An exposed β-strand edge next to a hydrophobic patch poses a double problem: a binder must satisfy a row of backbone hydrogen-bonding groups while fitting its side chains to the nonpolar surface alongside. The target here, an HTH domain protein from Aeromonas, presents such a site to a 65-residue minibinder. All structures and outcomes described are computed by a structure prediction model, and none has been measured experimentally.

Target sequence: MLCSQTIKMGSKEVSLLKYLAKNSGYVISKTELLHHVWPEQNVHENTVLVTLSGIRKIFRKAGLDCRCIVTIAKFGYIFYPRRGGVQ

Starting binder: PYILISGDGLIDENGNEVYLFIIVDADSKEEAIEEAKKEIEKQSDKYSKDNIEYAKEHLELLALQ

The binder's second strand pairs with the target's edge, its Tyr19, Phe21 and Ile23 making backbone hydrogen bonds to target Met9, Ile7 and Gln5, respectively. Each variant is made from, and compared with, the best design so far, called the template.

F21I alters the middle of the pairing strand, where Phe21 lies against target Met9, Leu17, Ile58, Phe59 and Leu64. Predicted binding is weaker. Isoleucine keeps the backbone bond but contacts only target Ile7 and Met9, probably because it is too short to span the hydrophobic patch.

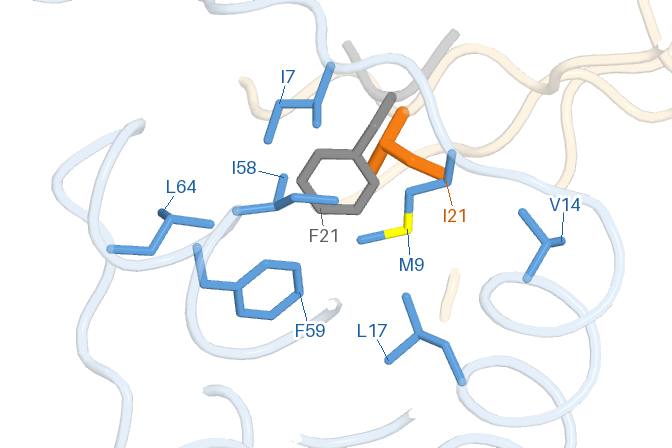
F21I, with the old side chain in gray, the new one in orange and target residues, including Ile7, Met9 and Phe59, in blue. Throughout, dashed lines are the polar contacts of just the one model drawn; the text follows the consensus of the predictions, so the two can differ.

Q65Y replaces the binder's C-terminal glutamine, which has no persistent contact with the target. Predicted binding is essentially unchanged, and the template stays. The tyrosine meets target Leu64, Asp65 and Cys68 and hydrogen-bonds to the Asp65 backbone, so added contacts need not bring a gain.

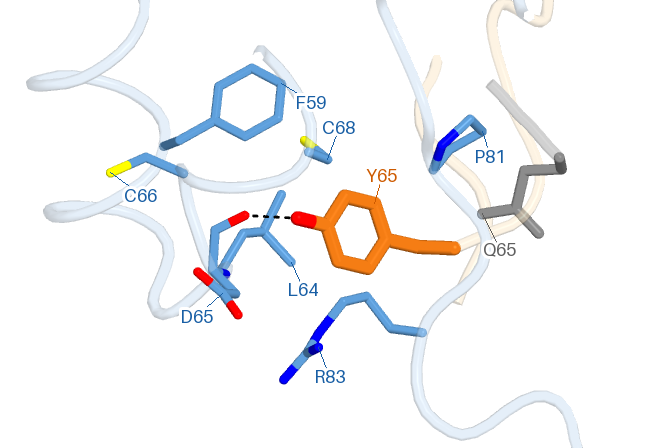
Q65Y near target Leu64, Asp65 and Cys68, with the old binder laid onto the new pose.

In the third strand, L62I changes a leucine that rests on target Leu17. The two designs are comparable by the score, and leucine is retained. Isoleucine only grazes target Lys18 and Ala21, suggesting some latitude in shape here.

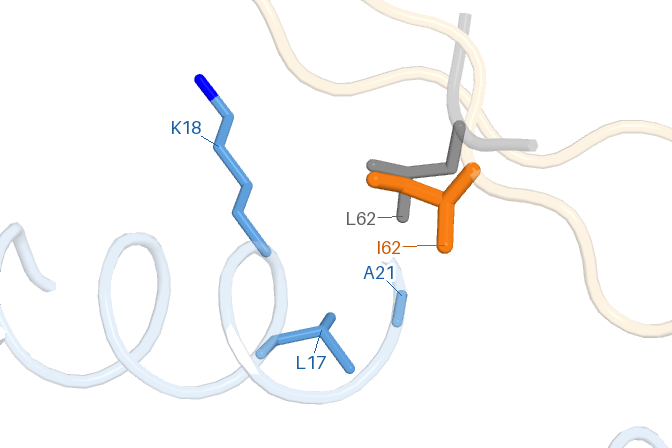
L62I beside target Leu17, Lys18 and Ala21.

F21Q puts an amide in place of the ring that covers the patch around target Met9 and Phe59. Predicted binding is much weaker. The variant cannot be placed reliably on the target, plausibly because burying a polar group among these hydrophobic residues is costly.

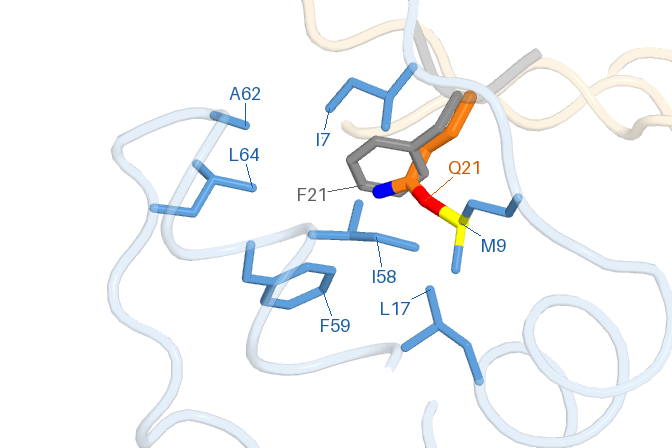
F21Q with target Met9, Leu17, Ile58 and Phe59.

L64V shortens the binder's own Leu64, a third-strand residue with no lasting target contact. The variant is superior by the score and becomes the template. Valine merely brushes target Pro81 and Arg82, but binder Phe21, Leu62 and Ala63 gain contacts with target Ile7, Lys18 and Phe79, respectively. The benefit may therefore come from how the neighboring residues settle.

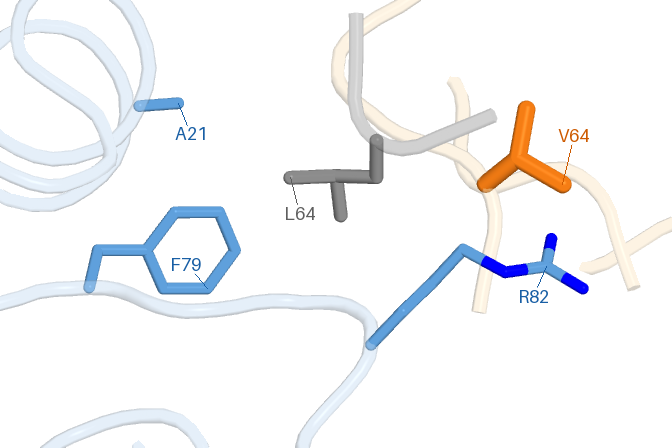
L64V near target Ala21, Phe79 and Arg82.

On this template, F21L replaces a ring that touches target Ile7, Met9, Leu17, Ile58, Phe59 and Leu64. Predicted binding is about the same, and phenylalanine stays. Leucine keeps the backbone bond, but its side chain reaches only target Met9 and Phe59, and contacts elsewhere with target Gln5 and Lys18 lapse. The contacts do not explain this tolerance.

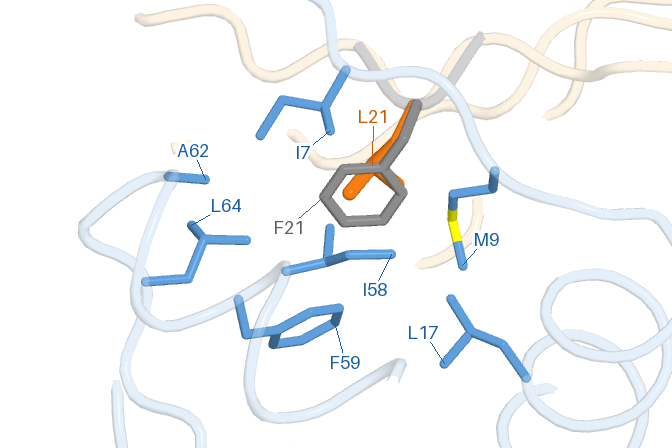
F21L among target Ile7, Met9, Leu17 and Phe59.

E17L changes a binder loop glutamate that skims target Gly10 and Ser11. The result is inferior by the score. Leucine finds no stable partner, and contacts shift elsewhere, with binder Asp12 gaining a salt bridge to target Lys8 and binder Ile5 leaving target Lys18. A hydrophobic side chain may be ill suited to this apparently exposed loop.

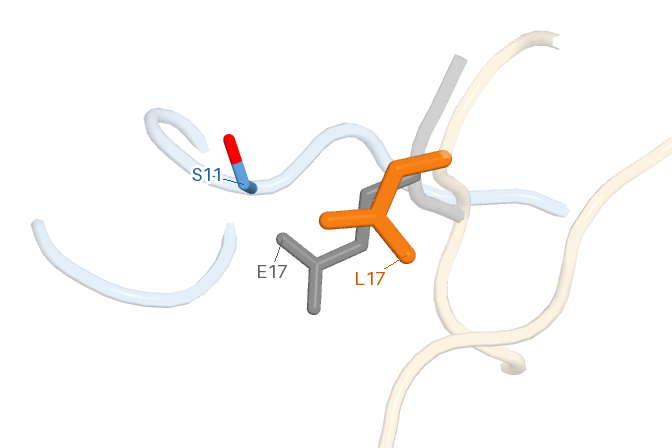
E17L beside target Ser11.

L62K introduces a charge where binder Leu62 now contacts target Leu17, Lys18 and Ala21. This variant is far inferior by the score, and no dependable binding mode emerges. Lysine probably both spoils the nonpolar packing and repels target Lys18.

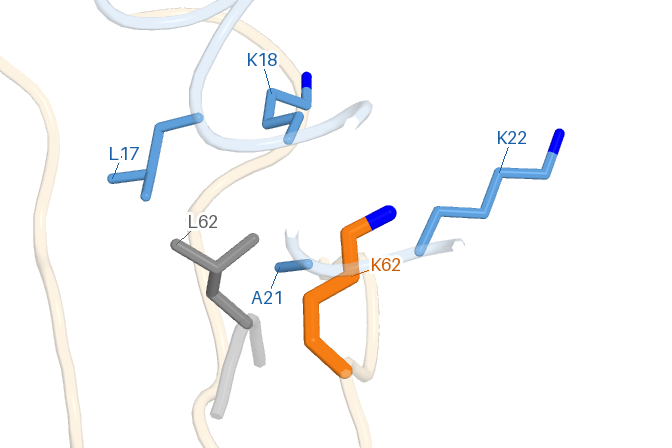
L62K with target Leu17, Lys18, Ala21 and Lys22.

F21D substitutes a short carboxylate for the ring seated among target Met9, Leu17, Ile58 and Phe59. Predicted binding is far weaker. As with glutamine, the binder's placement is uncertain, consistent with a patch that cannot compensate a polar group for the loss of water.

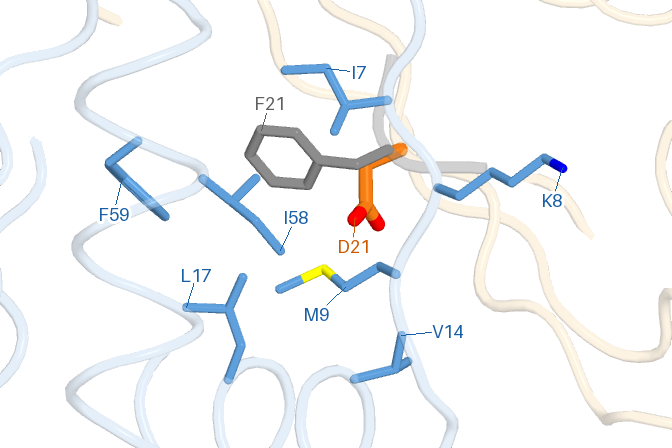
F21D laid onto the earlier design's pose, with target Met9, Leu17, Ile58 and Phe59.

Y19M alters the pairing strand where tyrosine lies over target Ser11 and Val14. The substitution gives weaker predicted binding. Methionine preserves the backbone bond to target Met9 and the Val14 contact but loses Ser11, while binder Ala63 parts from target Pro81. A broad ring likely covers this surface better than a flexible chain.

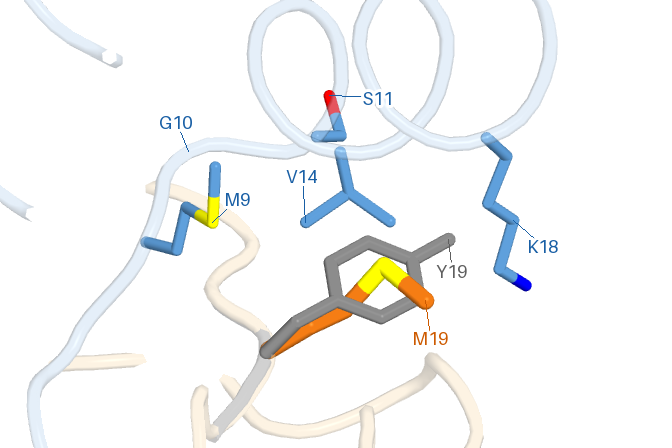
Y19M near target Met9, Ser11 and Val14.

Farther along that strand, I23T replaces an isoleucine touching target Gln5, Ala62 and Leu64. Predicted binding is stronger, and the substitution is carried forward. Threonine retains the backbone bond to target Gln5 and the Leu64 contact, while binder Pro1 and Ile22 newly meet target Leu64 and Thr6, respectively. A smaller, partly polar side chain may let this end of the sheet seat more comfortably.

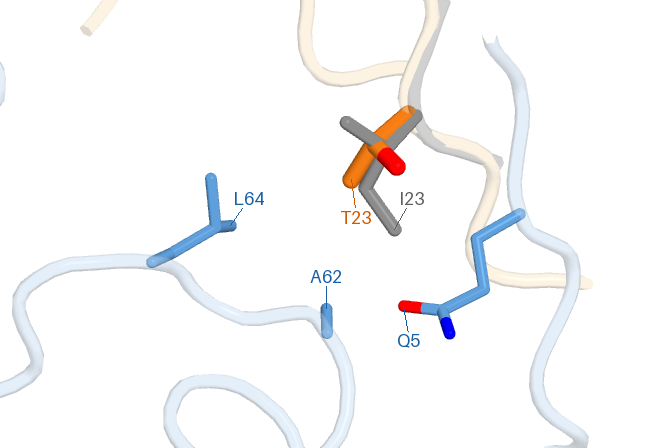
I23T beside target Gln5, Ala62 and Leu64.

I5V trims a first-strand residue in contact with target Val14 and Lys18. By the score the variant is superior, so it becomes the template. Valine keeps only the Val14 contact, but binder Val18 and Tyr19 gain packing against target Lys8 and Met9, respectively. Reduced bulk may allow a closer fit that outweighs the new proximity of binder Lys46 to the like-charged target Lys8.

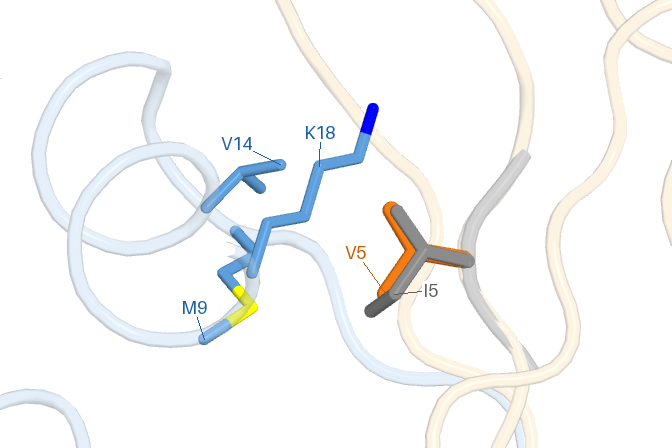
I5V with target Met9, Val14 and Lys18.

F21L is now made alongside Val5 and Thr23, with the binder's ring contacting target Met9, Leu17, Ile58, Phe59 and Leu64. Here predicted binding is weaker. Leucine again reaches only target Met9 and Phe59, although new contacts form elsewhere with target Leu2 and Lys8. The cost of covering less of the patch seems to depend on the rest of the binder.

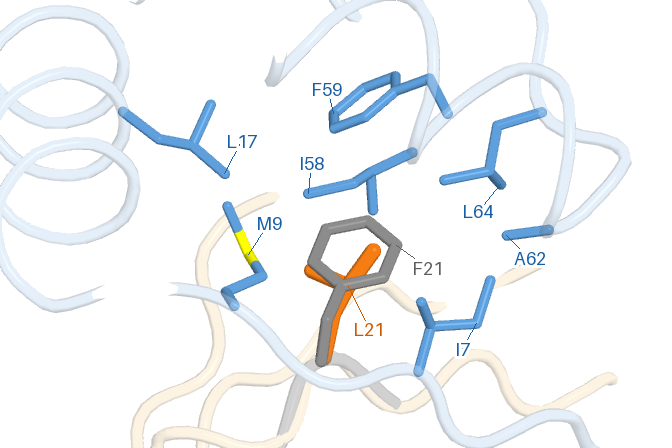
F21L with target Met9, Leu17, Ile58, Phe59 and Leu64.

P1M exchanges the binder's N-terminal proline, which sits against target Leu64. The variant is inferior by the score. Methionine hardly reaches that leucine, and binder Ile3 and Glu60 lose their packing against target Phe59 and Lys18, respectively. Proline's compact ring may help position the first strand.

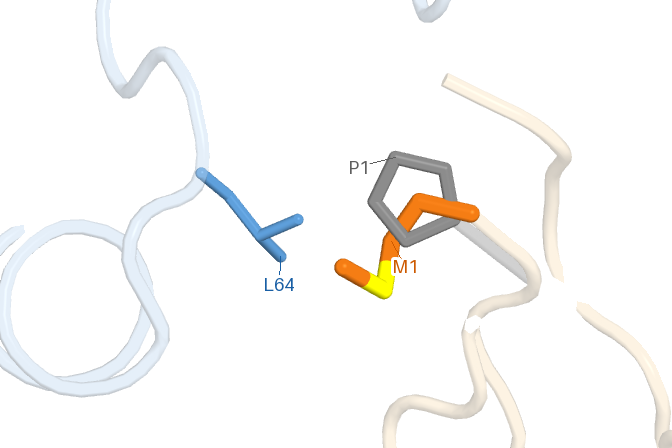
P1M beside target Leu64.

P1F places an aromatic ring at the same contact between proline and target Leu64. Much weaker predicted binding results. Phenylalanine touches target Leu64 and Arg83, and binder Asp25 gains a salt bridge to that arginine, but binder Ile3 and Thr23 lose target Phe59 and Leu64, respectively. The bulky ring appears to trade central packing for peripheral contacts.

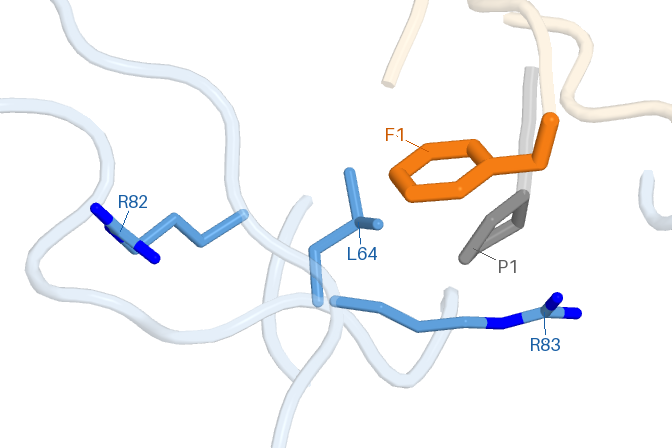
P1F near target Leu64, Arg82 and Arg83.

L62I is repeated on the current template, where the leucine contacts target Leu17 and Lys18. Predicted binding holds roughly level, and leucine is kept. Isoleucine has the same partners, which suggests that either aliphatic shape serves.

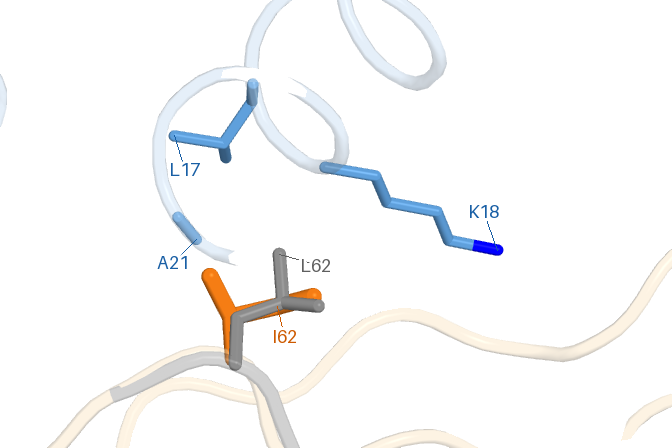
L62I against target Leu17, Lys18 and Ala21.

T23I restores the starting residue where threonine touches target Leu64 and pairs with the backbone of target Gln5. The reversion is far inferior by the score. Isoleucine regains target Ala62, but binder Pro1, Val18 and Ile22 lose their respective contacts with target Leu64, Lys8 and Thr6. Extra bulk here probably disturbs the fit along the sheet.

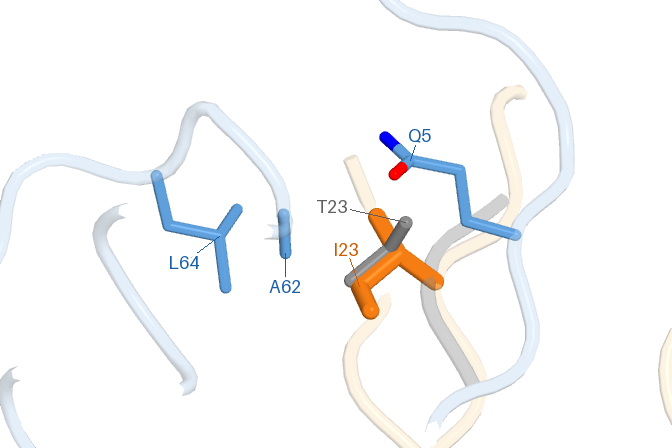
T23I with target Gln5, Ala62 and Leu64.

T23V swaps the hydroxyl for a methyl group in the same threonine, which lies against target Leu64. Predicted binding is weaker. Valine keeps that contact and the backbone bond, yet binder Ile22 again loses target Thr6. Because valine and threonine are similar in size, polarity likely matters too, although no hydrogen bond from the hydroxyl to the target is evident.

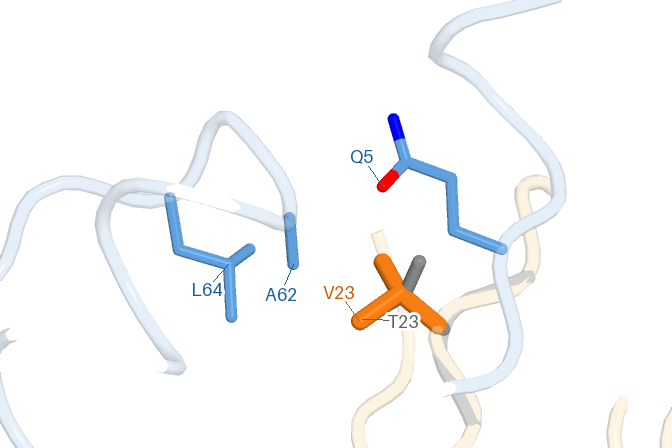
T23V near target Gln5, Ala62 and Leu64.

The best design overall is I5V/I23T/L64V. Its predicted binding is much stronger than that of the starting binder, and its interface is modelled with confidence.

Final binder: PYILVSGDGLIDENGNEVYLFITVDADSKEEAIEEAKKEIEKQSDKYSKDNIEYAKEHLELLAVQ

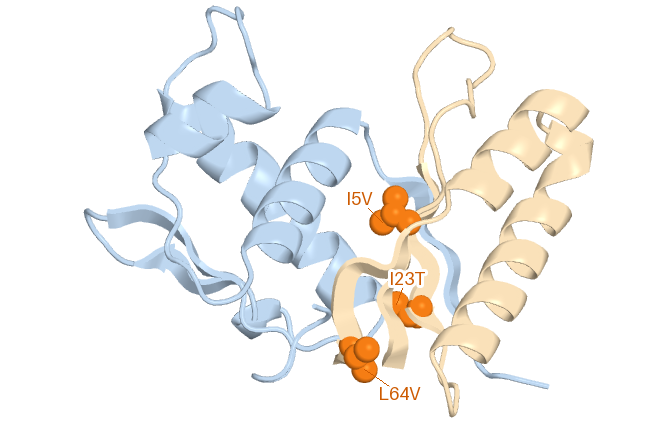
The final complex, with the target in pale blue, the binder in pale orange and the I5V/I23T/L64V side chains as orange spheres.

For this target, the predictions favor a binder strand that pairs with the backbone of target Met9, Ile7, Gln5 and Cys3 through positions 19, 21, 23 and 25. They prefer phenylalanine at 21 to span the hydrophobic patch, tyrosine at 19 to cover target Ser11 and Val14, and small, polar threonine at 23. On the flanking binder strands they favor compact residues, namely proline at 1 and valine at 5 and 64, with leucine or isoleucine at 62 against target Leu17 and Lys18. Binder Glu39 hydrogen-bonds to target Ser4 and Thr6, and binder Glu60 forms a salt bridge with target Lys18, though no variant tests either.

The predictions most disfavor a polar or charged residue at binder position 21, lysine at 62, phenylalanine at 1 and isoleucine at 23. They also disfavor leucine in place of the loop glutamate at 17. Larger side chains and added contacts are no assurance of stronger predicted binding, which seems to depend more on how well the whole sheet seats around the central aromatic ring.